Designing a nanobody against a Bradyrhizobium tetratricopeptide repeat protein

The target was a tetratricopeptide repeat protein, or possibly one domain of it, from an unclassified Bradyrhizobium.

Target sequence: MRLAPTDARGWRNRGMIRLYQGDNKGGLSDYDKALQYDPSDVFSWNNRGQARLRLGDKQGAIADFRKALELKPGLSSAQESLRKLGAL

Starting nanobody: QVQLQESGGGLVQPGGSLRLSCAASGSVSSISFMGWYRQAPGKQREQVATILKSGITNYADSVKGRFTISRDNAKNTVYLQMNSLKPEDTAVYYCNAARYRGDELLPSSWGQGTQVTVSS

Modelled complex:
């Protein structure tokens, strides 16, 4: 199934599949596009942060987790990740 | 919670082989996939290989044809067979376990790392 290039849902869904398959770089790239077209998607912020951590980008991950918490303050995955990073 | 214990690193000559192991314990039924990452001094950490419970694998281009990831579900252990080792494979190798909850990627579990050194 194909969606328009500006539809964030298509990028988010492929990014998730790529992360599920362990392709962190491909997933990261797709989440960049998803967030470009829908910056309000809490899980896209969280999931990009997790991929950035796996690739060693701690500062980028912290920023993404903080954005996720701005949108949903109770998101336990982002809270736990920030706590482990000493950035909560 | 998932704990990961790595083993099998060491010093080898170019062209040699090593086999890394990563045993998972704790909440192992929640693991969606496991994999190996590596980081050389002064370099960004990179993904090496991943394997899903289904057996689907993914490899970095730099290791395709030389490295094989496999797993033993009964032992909750993944292996990385590294053949034809090159000096550029020198790094600390980390085991990673990932979990999902619907569309939410949960924090990964990491091992402590095992050193692989390929000396010229």
């Amino acid at each position: 199934m194909r969606l328009a290039p500006t539809d964030a849902r298509g990028w988010r869904n492929r990014g998730m599949i790529r992360l599920y398959q362990g392709d962190n770089k491909g997933g990261l790239s797709d989440y960049d596009k998803a967030l470009q077209y829908d910056p309000s998607d809490v899980f896209s912020w969280n999931n990009r942060g997790q991929a950035r951590l796996r690739l060693g980008d701690k500062q980028g991950a912290i920023a993404d987790f903080r954005k996720a918490l701005e949108l949903k303050p109770g998101l336990s995955s982002a809270q736990e990740s920030l706590r482990k990073l000493g950035a909560l | 919670q998932v704990q990961l214990q790595e083993s099998g690193g060491g010093l080898v000559q170019p062209g040699g082989s090593l086999r890394l192991s990563c045993a998972a314990s704790g909440s192992v039924s929640s693991i969606s996939f496991m994999g190996w990452y590596r980081q050389a001094p002064g370099k960004q950490r990179e993904q090496v290989a991943t394997i899903l419970k289904s057996g689907i694998t993914n490899y970095a281009d730099s290791v395709k044809g030389r490295f094989t990831i496999s797993r033993d579900n009964a032992k909750n252990t993944v292996y990385l067979q590294m053949n034809s080792l090159k000096p550029e494979d020198t790094a600390v190798y980390y085991c990673n376990a990932a979990r999902y909850r619907g569309d939410e990627l949960l924090p990964s579990s990491w091992g402590q790392g095992t050193q692989v050194t390929v000396s010229s």

The site was mostly helical, spanning target residues M16 to N24, F43 to D57 and L75 to K84, with short loops included. The binder met it with its three CDR loops and part of its framework. Numbering is sequential along each chain and follows no antibody scheme. All structures and binding outcomes here were computed, not measured. Each variant was built on the best design so far, and its substitutions were carried forward only if it beat that design.

With P107K introduced in CDR3, predicted affinity fell sharply. The proline had rested against target S77 and E80, while the lysine variant could not be placed on the target with confidence. Proline restricts the backbone, so its loss may have loosened the loop.

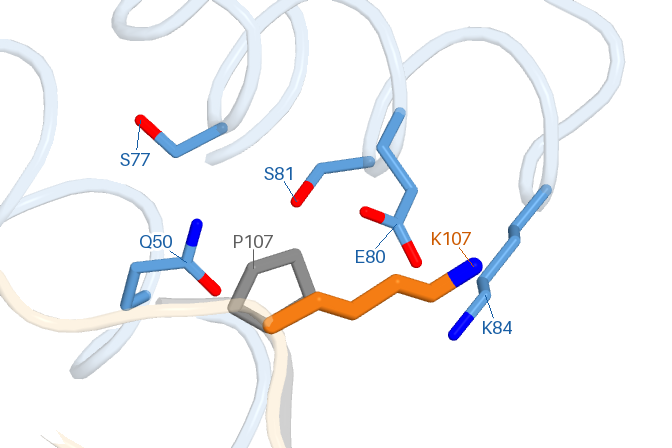
P107K laid onto the earlier design's pose near target S77, E80 and K84, with the old side chain gray, the new one orange and target residues blue. These views use one predicted model apiece and draw its polar contacts as dashes; the text follows the consensus of the predictions, so the two can differ.

E104T with P107K, both in CDR3, probably impaired binding severely. Binder E104 had lain against target F43 and S77 and hydrogen bonded to the serine. No reliable pose emerged, and since P107K had done as much alone, the threonine's effect remained unknown.

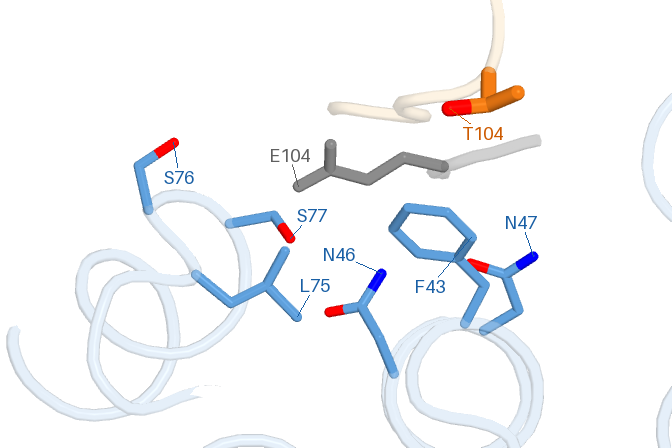
E104T laid onto the earlier design's pose near target F43, N46 and S77.

L106I, also in CDR3, was predicted to bind far more weakly than the best design so far. The leucine had only grazed target Q50 and S77, yet the variant had no dependable pose. The contacts did not explain this, though isoleucine's branch next to the backbone may have disturbed the loop.

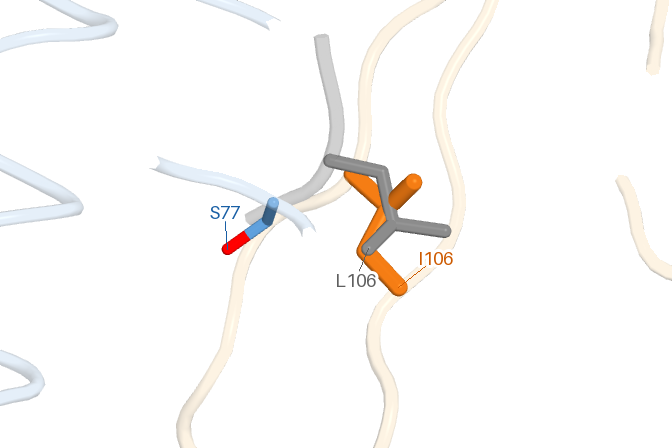
L106I beside target S77.

T50I in CDR2 with P107T came out probably much looser than the best design so far. Isoleucine still touched target G22 but lacked the hydroxyl that had bonded to the backbone of target Q21. Binder T107 hydrogen bonded to target S81 and the S77 backbone and lay against E80 and K84. These new contacts evidently did not compensate, and neither substitution could be blamed separately.

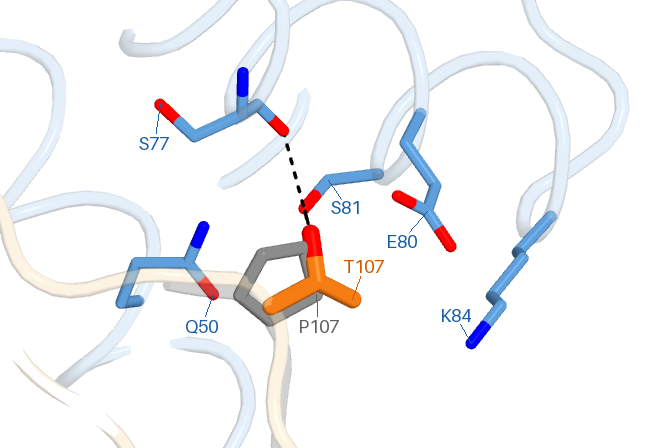
P107T among target S77, E80, S81 and K84.

D103L in CDR3 tied with the best design so far in predicted binding and was not kept. The aspartate's salt bridge to target R12 gave way to leucine packing on target M16, while the F43 contact and the backbone hydrogen bond to N47 survived. Hydrophobic contact seemed a fair exchange for the charge pair.

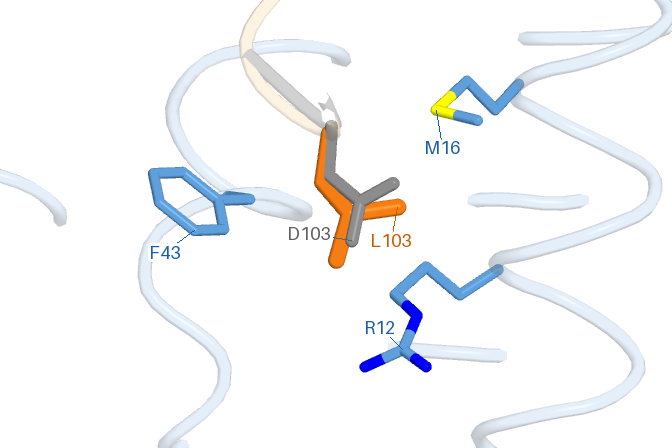
D103L near target R12, M16 and F43.

With F33R in CDR1, the binder was expected to fall far short of the best design so far. The phenylalanine had covered target Y20 and G22. Arginine hydrogen bonded to the Y20 backbone but brought positive charge close to target R54. Lost ring packing was a plausible cause, perhaps compounded by repulsion.

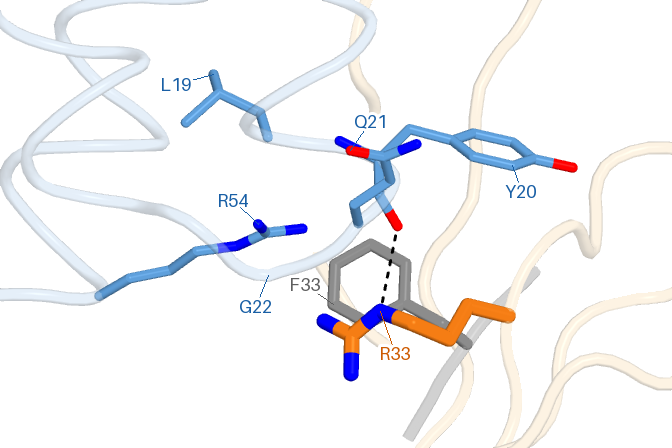
F33R near target Y20, G22 and R54.

Assessed together, A98E and P107H in CDR3 were predicted to underperform the best design so far. Like alanine, the glutamate scarcely reached target R54 and made no salt bridge. Histidine left target S77, packed against E80, S81 and K84, and hydrogen bonded to S81. Binder S108 also lost its bond to target R54, which may have contributed.

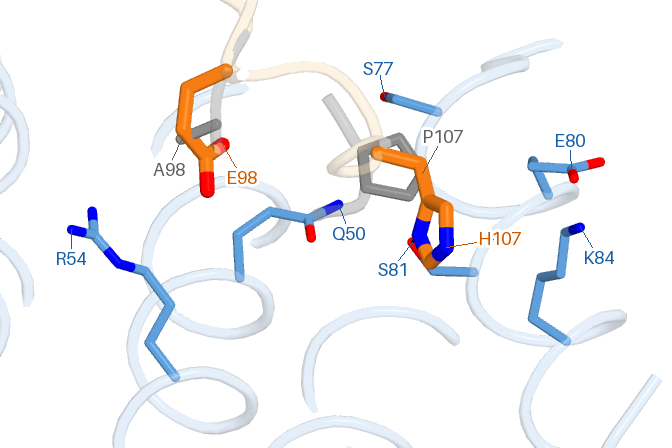
P107H and A98E with target R54, E80, S81 and K84.

L52F in CDR2 combined with L106I probably weakened binding greatly. Binder L52 had sat against target Y20 and Q21, but this variant gave no trustworthy pose. L106I had already been very costly alone, so the result said little about the larger ring.

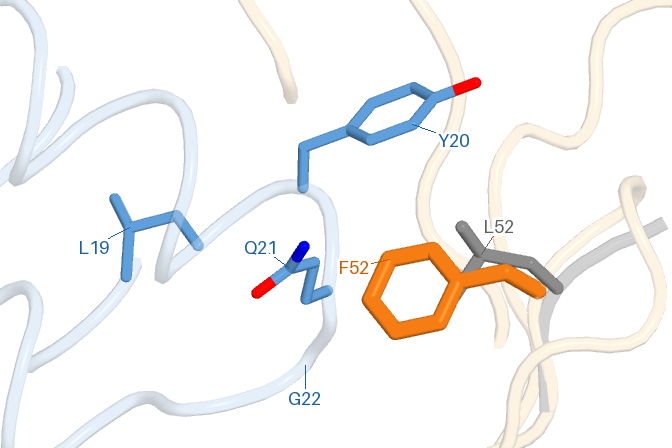
L52F laid onto the earlier design's pose near target Y20, Q21 and G22.

When L105N and P107D were introduced in CDR3, computed affinity dropped steeply. Binder L105 had packed against target N47, Q50 and R54, with its backbone bonded to N46 and N47. The model could not settle on a pose. Asparagine offered less packing surface, and aspartate would have replaced the rigid proline near acidic target E80, so either could have been responsible.

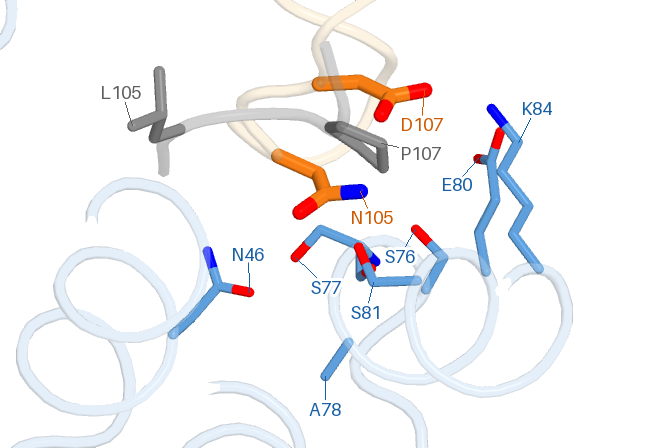
L105N and P107D laid onto the earlier design's pose near target N46, S77 and E80.

Y100F with L105Y, both in CDR3, was probably tighter than the best design so far, and the pair was carried forward. Binder F100 gave up tyrosine's hydrogen bonds to the backbone of target L19 and Y20 but packed against M16, L19 and Y20. Binder Y105 kept the leucine's contacts, reached target L19 and hydrogen bonded to N24 and R54. The backbone of binder L106 also gained a bond to target R54. A ring with a polar tip seemed suited to this partly hydrophobic, partly polar surface, although neither substitution was tested alone.

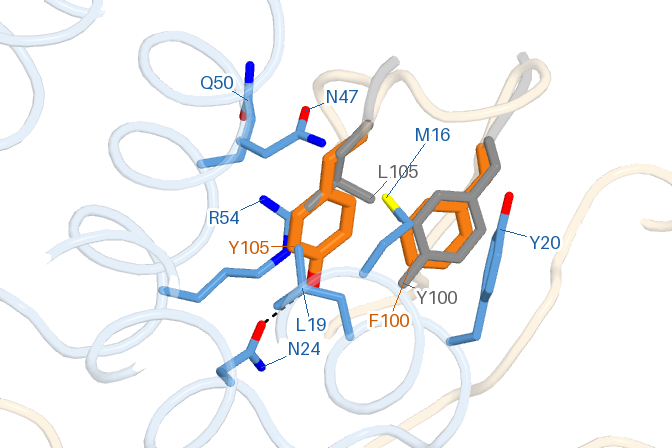
L105Y and Y100F against target M16, L19, Y20, N24 and R54.

In predicted binding, T50S with Y105I lost by a wide margin to the new best design. The hydrogen bond from binder position 50, which now went to the backbone of target G22, shifted to that of Q21. Isoleucine packed against target M16, L19, N47 and Q50 but lost the bonds to N24 and R54, and binder L106 let go of R54 too. Hydrophobic packing may not have replaced tyrosine's polar reach, though the serine could have shared the blame.

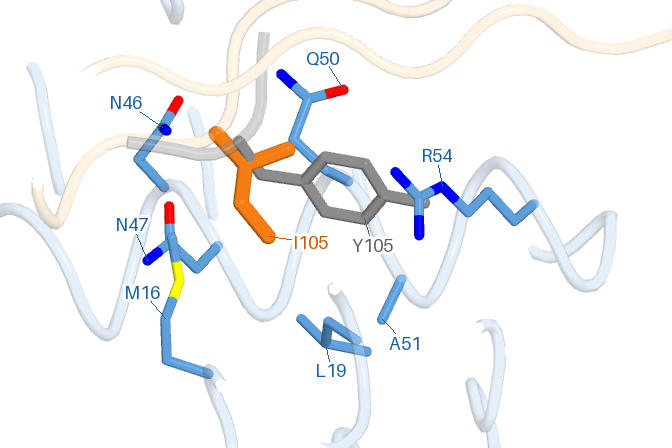
Y105I among target M16, L19, N47, Q50 and R54.

Carrying S108Y in CDR3, the binder was expected to trail the best design so far considerably. Serine's hydrogen bond to target R54 became a packing contact. In the framework, binder Y37 lost touch with target R54, and binder Q44 with target L55 and G56. The bulky ring may have pushed the framework away.

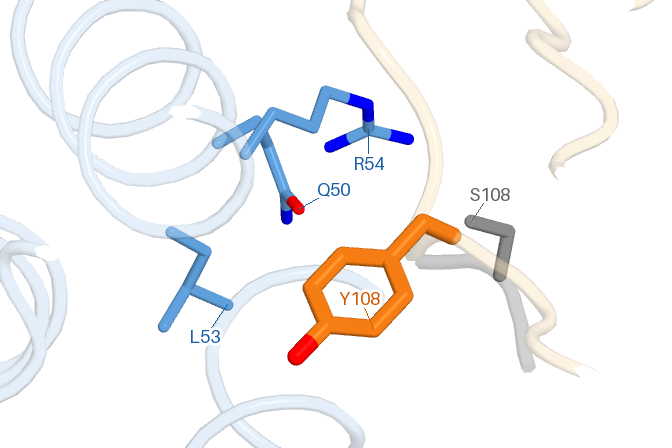
S108Y near target Q50, L53 and R54.

T50Q, assessed alone, bound less well in the prediction than the best design so far. The glutamine kept the hydrogen bond to the backbone of target G22 and packed against that residue, but binder Q44 lost its contacts with target L55 and G56. A longer side chain may have shifted how the binder sat.

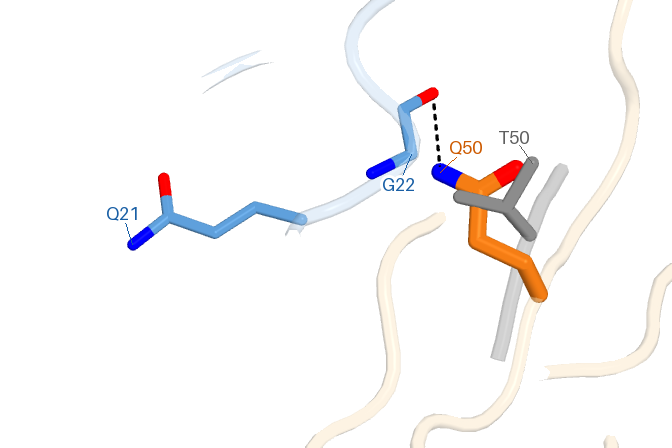
T50Q beside target Q21 and G22.

Y105Q together with P107E probably did heavy damage to binding. The glutamine abandoned the tyrosine's site, including the backbone bonds to target N46 and N47, and lay instead against F43, L75 and S77, bonding to the last. The glutamate only brushed target Q50 and E80. CDR3 appeared to have slipped out of place, through either substitution or both.

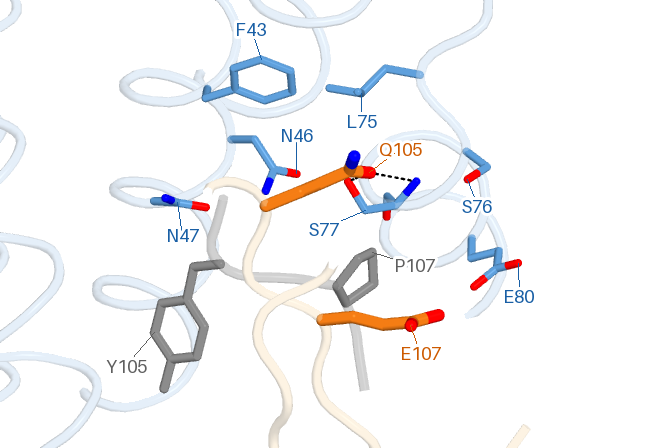
Y105Q and P107E near target F43, L75, S77 and E80, with the old binder laid onto the new pose.

With F33W and A98W in place, modelled affinity declined drastically. Binder F33 had rested on target G22, and binder A98 had been just within reach of target R54. No credible pose was found, possibly because the tryptophans needed more room than the interface allowed.

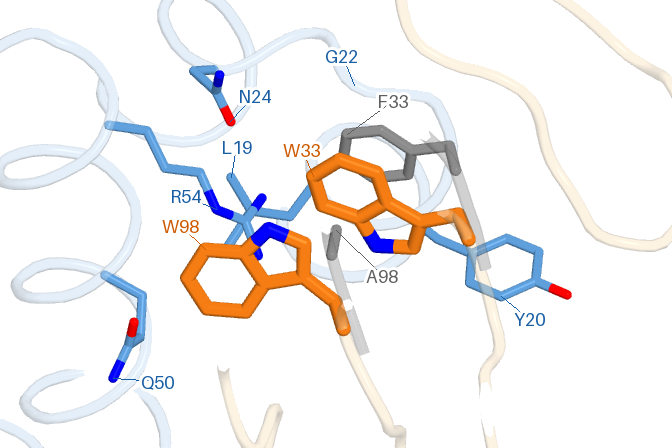
F33W and A98W near target Y20, G22 and R54.

F33T with S108D was probably far looser than the best design so far. Threonine traded the ring's contact with target G22 for a hydrogen bond to the Y20 backbone. Aspartate formed a salt bridge with target R54 and a backbone bond to Q50. However, binder Y105 lost its bond to target N24, and binder L106 its bond to R54. The new charge pair apparently could not offset the combined losses.

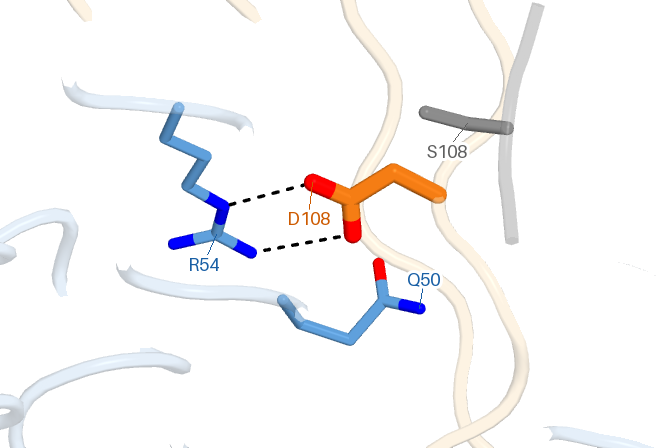
S108D beside target Q50 and R54.

E104T with Y105N left the best design so far well ahead in predicted binding. The pair removed the glutamate that met target F43 and S77 and the ring that spanned target L19, N24 and R54, and the resulting pose was unreliable. Shorter side chains probably left the middle of CDR3 poorly anchored, though their separate effects were unresolved.

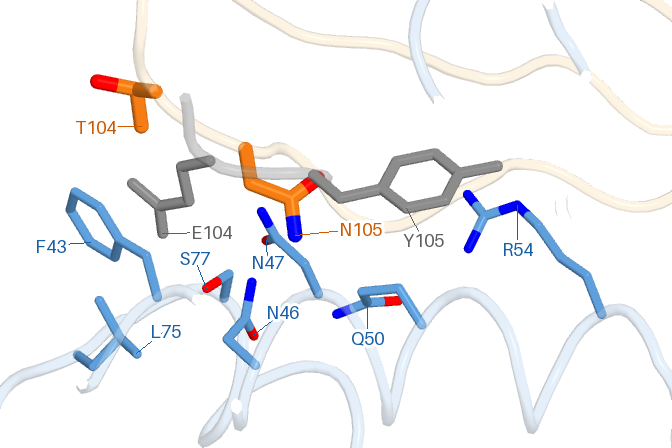
Y105N and E104T laid onto the earlier design's pose near target F43, N47, R54 and S77.

With L52V in CDR2, the binder was expected to outbind the best design so far, and the substitution was kept. Valine touched target Q21 just as leucine had. The gains lay elsewhere, as binder I56 reached target Q21, binder N58 reached D23, and binder Y105 reached A51. The smaller side chain may have let CDR2 settle closer.

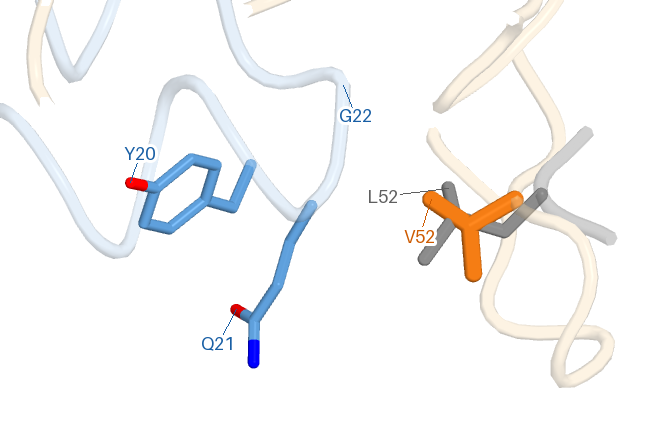
L52V beside target Y20, Q21 and G22.

That variant was the best overall. It carried L52V, Y100F and L105Y, had a confidently modelled interface, and was predicted to bind far better than the starting nanobody.

Final sequence: QVQLQESGGGLVQPGGSLRLSCAASGSVSSISFMGWYRQAPGKQREQVATIVKSGITNYADSVKGRFTISRDNAKNTVYLQMNSLKPEDTAVYYCNAARFRGDEYLPSSWGQGTQVTVSS

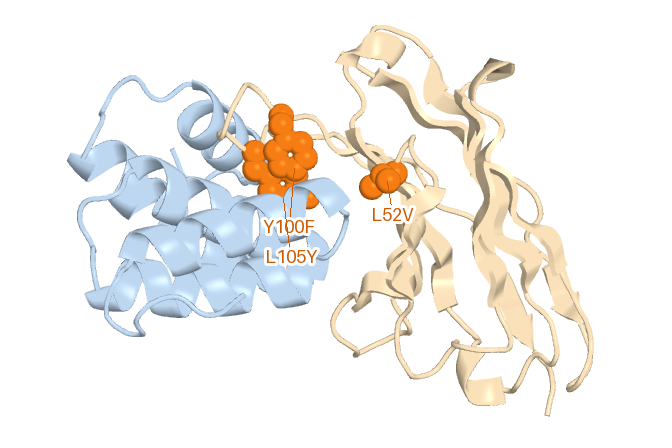
The final complex, with the target pale blue, the binder pale orange and the side chains that differ from the start as orange spheres.

The predictions favored a binder anchored through CDR3. Tyrosine at binder position 105 packed between target L19 and R54 and bonded to N24 and R54, while its backbone held N46 and N47. Its partner in that gain, phenylalanine at 100, covered target M16, L19 and Y20. Target R54 was a hub, also meeting binder Y37, N96, L106, S108 and W110, and a small polar serine suited position 108. Around target Q21 and G22, the models preferred phenylalanine at binder position 33 and compact side chains in CDR2, threonine at 50 and valine at 52. Binder position 103 accepted either aspartate or leucine.

The predictions argued against lysine at binder position 107, isoleucine at 106, arginine at 33, tyrosine at 108 and glutamine at 50, each costly alone. Every variant that replaced P107 fared worse, as did those that replaced E104 or put a nonaromatic residue in place of Y105, although most of that evidence came from paired substitutions. New hydrogen bonds or a salt bridge were no guarantee of better predicted binding, and the gains came with the CDR3 backbone bonds and the framework's hold near target R54 and L55 largely preserved.